The target is the large ribosomal subunit protein eL22. The binder is a nanobody, and both chains are numbered sequentially.

Target sequence: MGKQTVFKKGGKTQKKIALKYTINCKLPIEDNVIVLNDFENFLKQRIKVDGKAGNLGSSVTVSKDSQSVVVQSSIPFSKRYLKYLSKKYLKKQELKEYLRVVATGKNNYELRYFNIQNDEAAE

Starting nanobody sequence: QVQLQESGGGLVQAGGSLRLSCAASGSISSFMIMGWYRQAPGKQRELVAHSLVFDLTFYADSVKGRFTISRDNAKNTVYLQMNSLKPEDTAVYYCNAKGWDDAGERVDYWGQGTQVTVSS

Folding the sequences together gives this model.
């Protein structure tokens, strides 16, 4: 099983899907710009399962790991969908002009600040 | 390179006010985040306030309503207006600016600190 490196319990999952995405929030957490618990809760409330938000059941888990939010899924769940929701969080927090959601690996995102040293004045 | 110069510290009676200033100079004059930290004797350094480039501000709970951070981007300067000062505000106050090196890594720049002493 090439992709089954997640140490899930041997529970009865009828679909052999084991997805794990991370969103690294190190810098905005350290800067007190984001509260990790708040971001975690936002994702728990907004992720839709069977067209309904707010009830993840056993199919999707949102948790924290140090300075990251971790989303695990036993059902189809796109990395792009997670990016979309993360951008909505940034908009809700009025942070979309400061932070962007950057892919840093196959299953990894990071919240990065825009680098205004390069973006403000091209001379 | 980048240098931060604080001013405005001193001795003040409880209930009084002080205004701290910090000017950044050097090869980089545009920062996403500038702010103030403080360190009291025997305590860890703590965030006081941040000012992000587009007027977004963050304050420690202990200073909300009493301190106001502001910034003049044209002068590359950040200010901290401290009102209703209390003895527990006594600390060395450090200016901070957060930038990036050529490799894209976070770099924190610090001033030397300015002493604020609030007498009872």
């Amino acid at each position: 099983m090439g992709k089954q490196t997640v140490f899930k319990k041997g529970g009865k999952t009828q679909k052999k899907i084991a997805l794990k995405y991370t969103i690294n929030c190190k810098l905005p957490i350290e800067d007190n710009v984001i509260v990790l618990n708040d971001f975690e809760n936002f994702l728990k409330q907004r992720i839709k399962v069977d067209g309904k938000a707010g009830n993840l059941g056993s199919s999707v888990t949102v948790s924290k790991d140090s300075q990251s939010v971790v989303v695990q899924s036993s059902i189809p769940f796109s990395k792009r969908y997670l990016k979309y929701l993360s951008k909505k969080y940034l908009k809700k927090q009025e942070l979309k002009e400061y932070l962007r959601v950057v892919a840093t690996g196959k299953n990894n995102y990071e919240l990065r600040y825009f680098n205004i040293q390069n973006d403000e004045a091209a001379e | 390179q980048v240098q931060l110069q604080e001013s405005g510290g001193g001795l003040v009676q409880a209930g009084g006010s002080l205004r701290l200033s910090c000017a950044a100079s050097g090869s980089i004059s545009s920062f996403m985040i500038m702010g103030w930290y403080r360190q009291a004797p025997g305590k860890q350094r703590e965030l006081v306030a941040h000012s992000l480039v587009f007027d977004l501000t963050f304050y420690a709970d202990s200073v909300k309503g009493r301190f106001t951070i502001s910034r003049d981007n044209a002068k590359n300067t950040v200010y901290l207006q401290m009102n209703s000062l209390k003895p527990e505000d006594t600390a060395v106050y450090y200016c901070n600016a957060k930038g990036w090196d050529d490799a894209g890594e976070r770099v924190d720049y610090w001033g030397q600190g300015t002493q604020v002493t609030v007498s009872s």

Every structure and every binding verdict below was computed; no laboratory measurement of affinity supports any of them.

### Mutant 1: F58N

The substitution F58N, in CDR2, was predicted to be a serious setback, so the starting design remained the best design so far. F58 had packed its aromatic ring on the target's V33, a loop residue. With N58 the model no longer settled on a trustworthy placement, so no new contacts can be read. A likely reason is that the smaller, polar asparagine was a poor partner for the apolar V33.

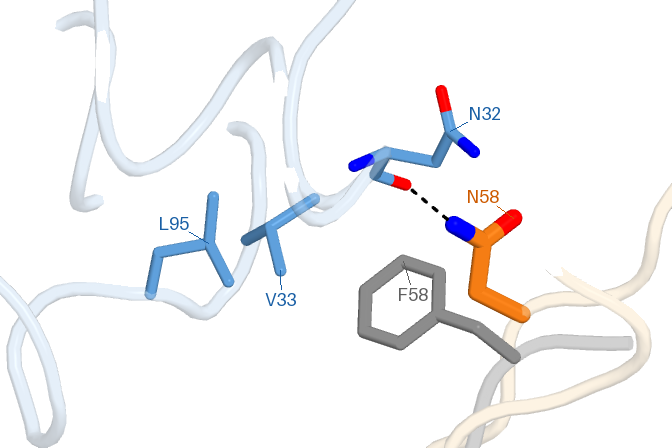
F58N, with the old side chain in gray, the new one in orange and the target's N32, V33 and L95 in blue. These views use one predicted model apiece and draw its polar contacts as dashes; the description keeps to bonds found in a majority of the models.

### Mutant 2: W100S

Following the CDR3 substitution W100S, the binder was predicted to bind the target much less tightly than the best design so far, and it was set aside. W100 had packed on two target residues, L27 in a helix and Y113 in a strand. The model could not place the S100 version with confidence. Serine is small and polar, so it probably could not replace the broad aromatic surface that had covered L27 and Y113.

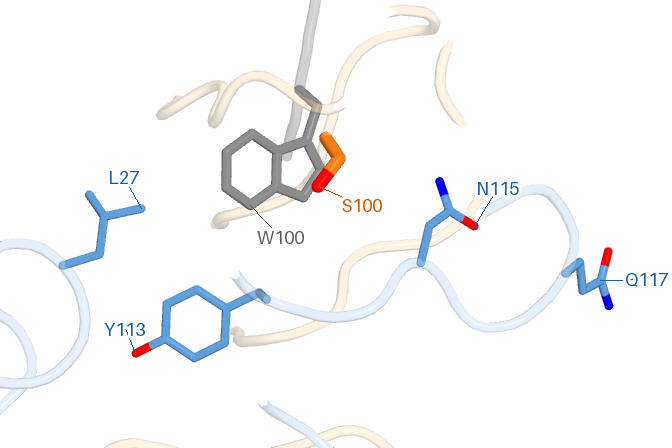
W100S, shown with the target's L27, Y113, N115 and Q117.

### Mutant 3: K98T

The interface score for K98T, also in CDR3, was predicted to be far worse than that of the best design so far, which stayed unchanged. K98 had packed against the target's D31 and formed a salt bridge with it. Threonine carries no charge, so that salt bridge was no longer possible, which may account for the result. The model gave no dependable pose for T98.

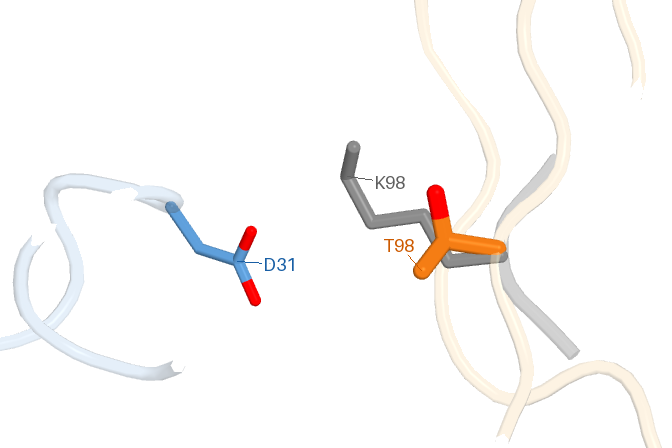
K98T, laid onto the earlier design's pose, beside the target's D31.

### Mutant 4: L52V

For L52V, in CDR2, the predicted binding call was strongly weakened relative to the best design so far, and the substitution was not kept. L52 had packed on the target's Y98, a loop residue. Valine is also apolar but one carbon shorter, so it may have filled the space against Y98 less well. With the new pose uncertain, that remains a guess, and so small a change does not obviously explain so large a loss.

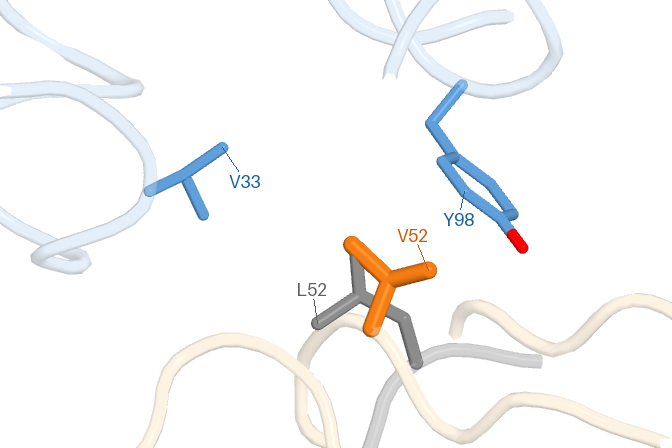
L52V, shown with the target's V33 and Y98.

### Mutant 5: F31I

The CDR1 substitution F31I was predicted to be a setback, and the best design so far was retained. F31 had made only marginal contact with the target's I116, and I31 held no lasting contact at all. The binder also shifted on the target, and the backbone hydrogen bond from the binder's F54 to the target's Y98 disappeared. Losing the aromatic ring may have contributed, though the contacts do not show how the shift began.

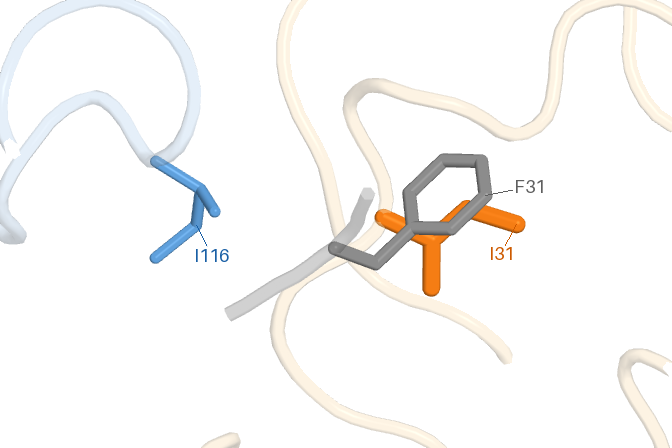
F31I, shown with the target's I116.

### Mutant 6: I33V

Following I33V, in CDR1, the binder was predicted to bind much less tightly than the best design so far, so I33 stayed. I33 had packed on the target's D31 and Y113. Valine is apolar too, only one carbon smaller, and may have covered these residues less fully. No reliable pose emerged for V33, and the contacts alone do not explain why the predicted loss was so large.

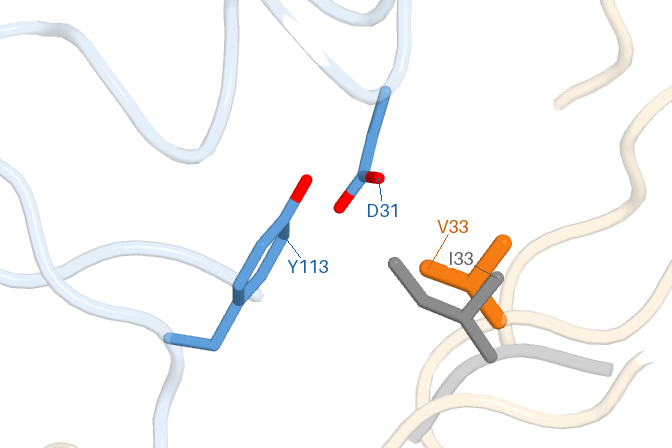
I33V, shown with the target's D31 and Y113.

### Mutant 7: G99V

The interface score for G99V, in CDR3, was predicted to be far worse than that of the best design so far, which was carried on unaltered. G99 had no lasting contact with the target, so no direct interaction was there to lose. Glycine does, however, allow backbone shapes that valine does not, and the bulkier residue may have disturbed the loop that holds K98 and W100. The model's placement of this mutant was too uncertain to check that idea.

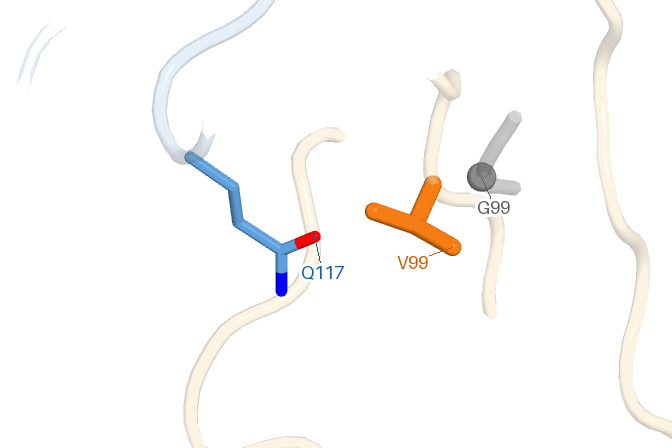
G99V, shown with the target's Q117.

### Mutant 8: W100Y

For W100Y, a second substitution at this CDR3 position, the predicted binding call was weakened relative to the best design so far, and W100 was kept. Y100 still packed on the target's L27 and Y113, and its side chain gained a hydrogen bond to the backbone of Y113. On contacts alone this looked like an even trade or better. Tyrosine's smaller aromatic surface may have cost more than the new hydrogen bond returned.

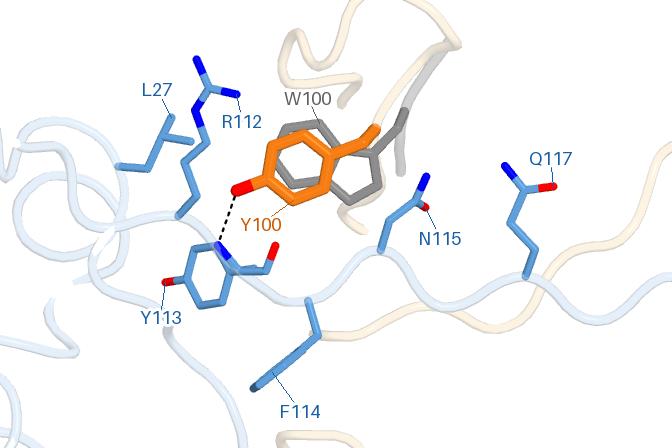
W100Y, shown with the target's L27, R112, Y113, F114, N115 and Q117.

### Mutant 9: F31D

The substitution F31D, in CDR1, was predicted to be a severe setback, and the best design so far did not change. F31 had only grazed the target's I116. Aspartate replaced an apolar ring with a negative charge, a poor match for an apolar neighbor such as I116. The model found no convincing pose for D31, so its actual surroundings are unknown.

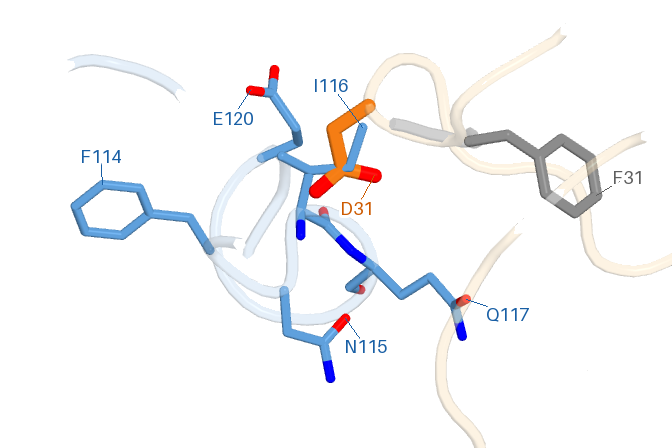
F31D, laid onto the earlier design's pose, with the target's F114, N115, I116, Q117 and E120.

### Mutant 10: W100T

Following W100T, the binder was predicted to bind the target less tightly than the best design so far, and the substitution was dropped. The packing of W100 on the target's L27 and Y113 was gone; T100 made only slight contact with V35 instead, in a different overall pose. Threonine is small and has no aromatic ring, so it probably could not hold the binder where W100 had held it.

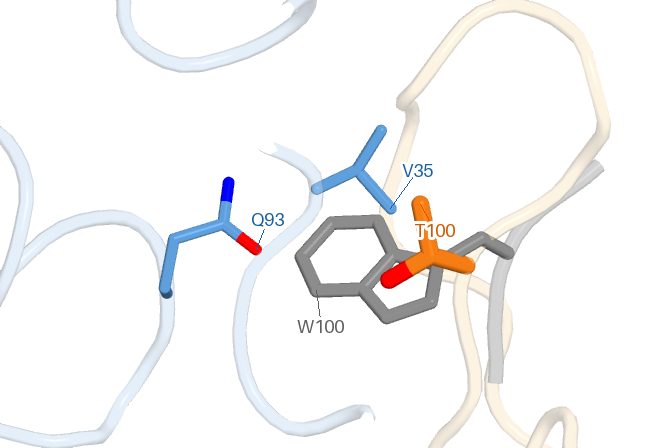
W100T, with the old binder laid onto the new pose, near the target's V35 and Q93.

### Mutant 11: I28N

The interface score for I28N, in CDR1, was predicted to be worse than that of the best design so far, which remained in place. I28 had come only lightly into contact with the target's Q117. N28 formed a hydrogen bond to Q117 through its own backbone, so the gain did not come from the asparagine side chain. The contacts do not explain the weaker prediction; giving up an apolar side chain is one possible cost.

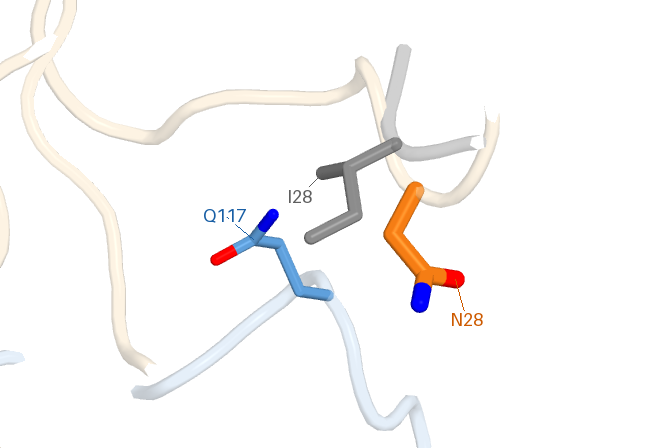
I28N, shown with the target's Q117.

### Mutant 12: L56K

For L56K, in CDR2, the predicted binding call was improved relative to the best design so far, and this mutant took over that place. L56 had packed only on the target's Y98. K56 kept that packing, added a backbone hydrogen bond to Y98, packed on E94, formed a salt bridge with E94, and reached the backbone of Q93 with a side-chain hydrogen bond. Lysine's positive charge suited the negative E94, which probably helped.

Contacts shifted elsewhere too. H50 exchanged its hydrogen bond to the backbone of D31 for one to the backbone of N32 and packed on N32, while L52 gained V33. I33 lost its packing on Y113, and V53 lost I116.

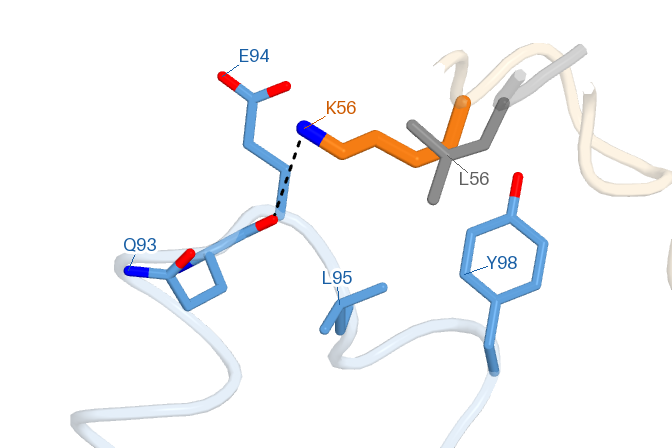
L56K, shown with the target's Q93, E94, L95 and Y98.

### Mutant 13: I33S

The substitution I33S, tested with K56 in place, was predicted to be a major setback, and the K56 design remained the best design so far. I33 now packed on the target's D31, and S33 kept no lasting contact there. H50 lost its hydrogen bond and its packing at N32, although V53 gained packing on Y98. Serine's small, polar side chain probably could not supply the apolar bulk of isoleucine.

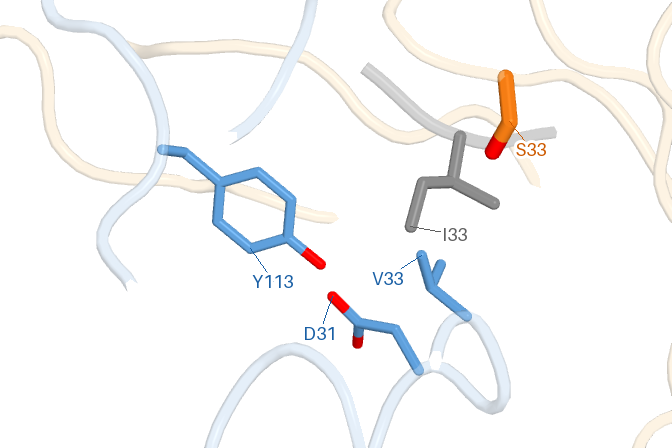
I33S, shown with the target's D31, V33 and Y113.

### Mutant 14: I33M

Following I33M, the binder was predicted to bind less tightly than the best design so far, so I33 was kept again. M33 packed on the target's D31 and also on Y113. V53 gained packing and a backbone hydrogen bond at Y98, but H50 moved its hydrogen bond from the backbone of N32 to that of D31 and lost its packing on N32, and L52 lost V33. Methionine is apolar but longer and more flexible, so it may have fitted this spot less neatly.

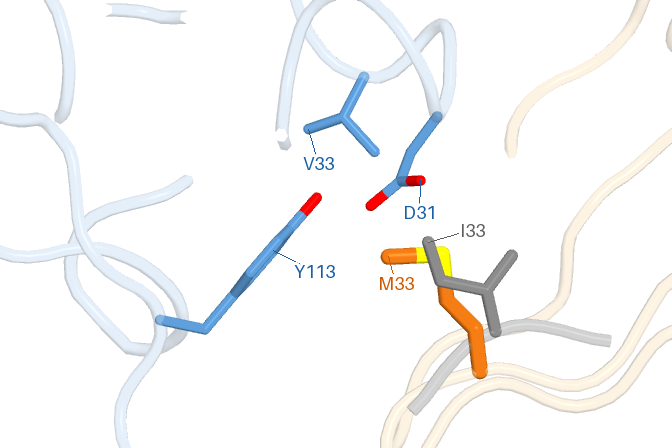
I33M, shown with the target's D31, V33 and Y113.

### Mutant 15: L52G

The interface score for L52G was predicted to be far worse than that of the best design so far, which was left as it stood. L52 had packed on the target's V33 and Y98. Glycine has no side chain to pack with, so this apolar contact was probably lost, though the model offered no firm pose to confirm it.

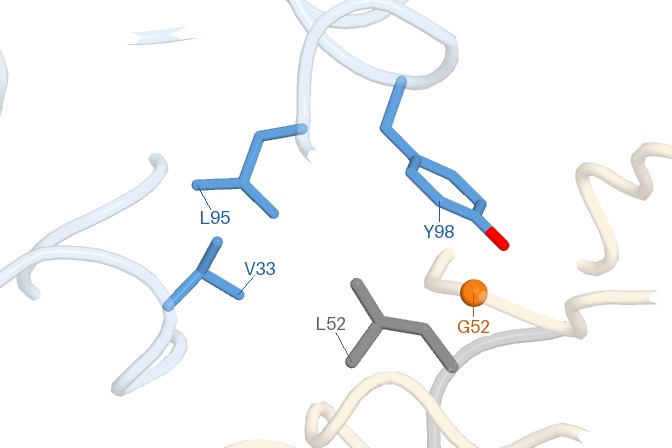
L52G, shown with the target's V33, L95 and Y98.

### Mutant 16: F54Y

For F54Y, in CDR2, the predicted binding call was improved relative to the best design so far, and Y54 was carried forward together with K56. F54 had packed on the target's Y98 and made a backbone hydrogen bond to it; Y54 did both as well. Tyrosine keeps the aromatic ring and adds a polar hydroxyl group, but no listed contact showed what that group contributed, so the gain is unexplained.

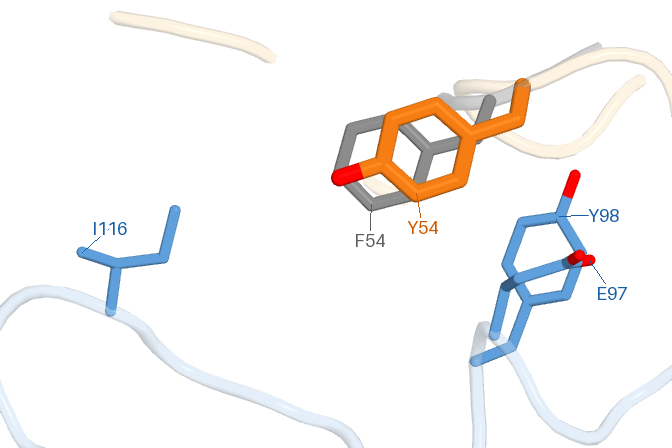
F54Y, shown with the target's E97, Y98 and I116.

### Mutant 17: E105D

The substitution E105D, in CDR3, was predicted to be close to a wash, and the best design so far was kept. Neither E105 nor D105 had a lasting contact with the target. Aspartate has the same negative charge on a side chain one carbon shorter, so little change would be expected at a position away from the interface.

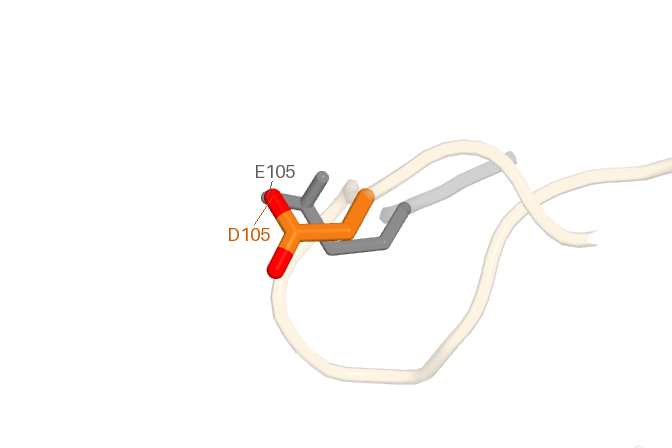
E105D, with no target residue close enough to be drawn.

### The final design

The overall best was the mutant carrying both L56K and F54Y, predicted to bind far better than the starting nanobody.

Final nanobody sequence: QVQLQESGGGLVQAGGSLRLSCAASGSISSFMIMGWYRQAPGKQRELVAHSLVYDKTFYADSVKGRFTISRDNAKNTVYLQMNSLKPEDTAVYYCNAKGWDDAGERVDYWGQGTQVTVSS

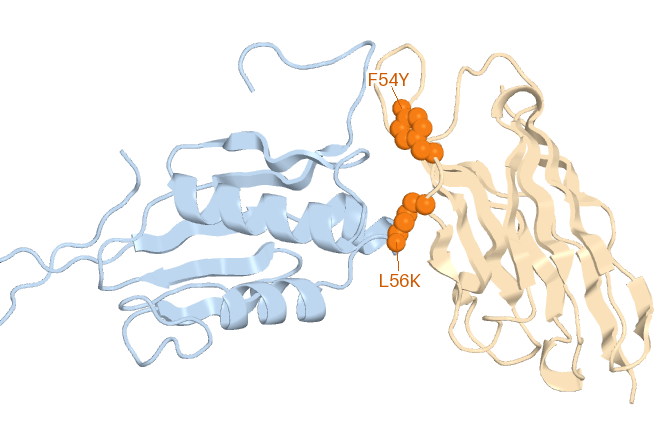
The whole final complex, with the target in pale blue, the binder in pale orange, and the changed side chains Y54 and K56 as orange spheres.

### What this target wants from a binder

The predictions favored an apolar and aromatic core with well-placed charges around it. At position 100, tryptophan over the target's L27 and Y113 was preferred to tyrosine, serine and threonine, so a broad aromatic surface seems to matter more there than an added hydrogen bond. Position 33, beside D31, favored isoleucine over valine, serine and methionine, which points to both apolar character and a close fit. Position 52 favored leucine over valine and glycine against Y98, and position 58 favored phenylalanine over asparagine against V33.

Charge appeared to pay where it met its opposite. Lysine at 56 suited E94, and lysine at 98 suited D31 better than threonine did. R106 also formed a salt bridge with D31, but it was never varied, so its importance is untested.

At position 54 an aromatic residue packed on Y98, with tyrosine favored over phenylalanine for reasons the contacts leave open. The predictions advise against small or polar replacements in the apolar core, a negative charge at position 31, and valine at glycine 99. They also warn that a gained hydrogen bond is no guarantee of a better binder: W100Y and I28N each gained one and were still predicted to be weaker.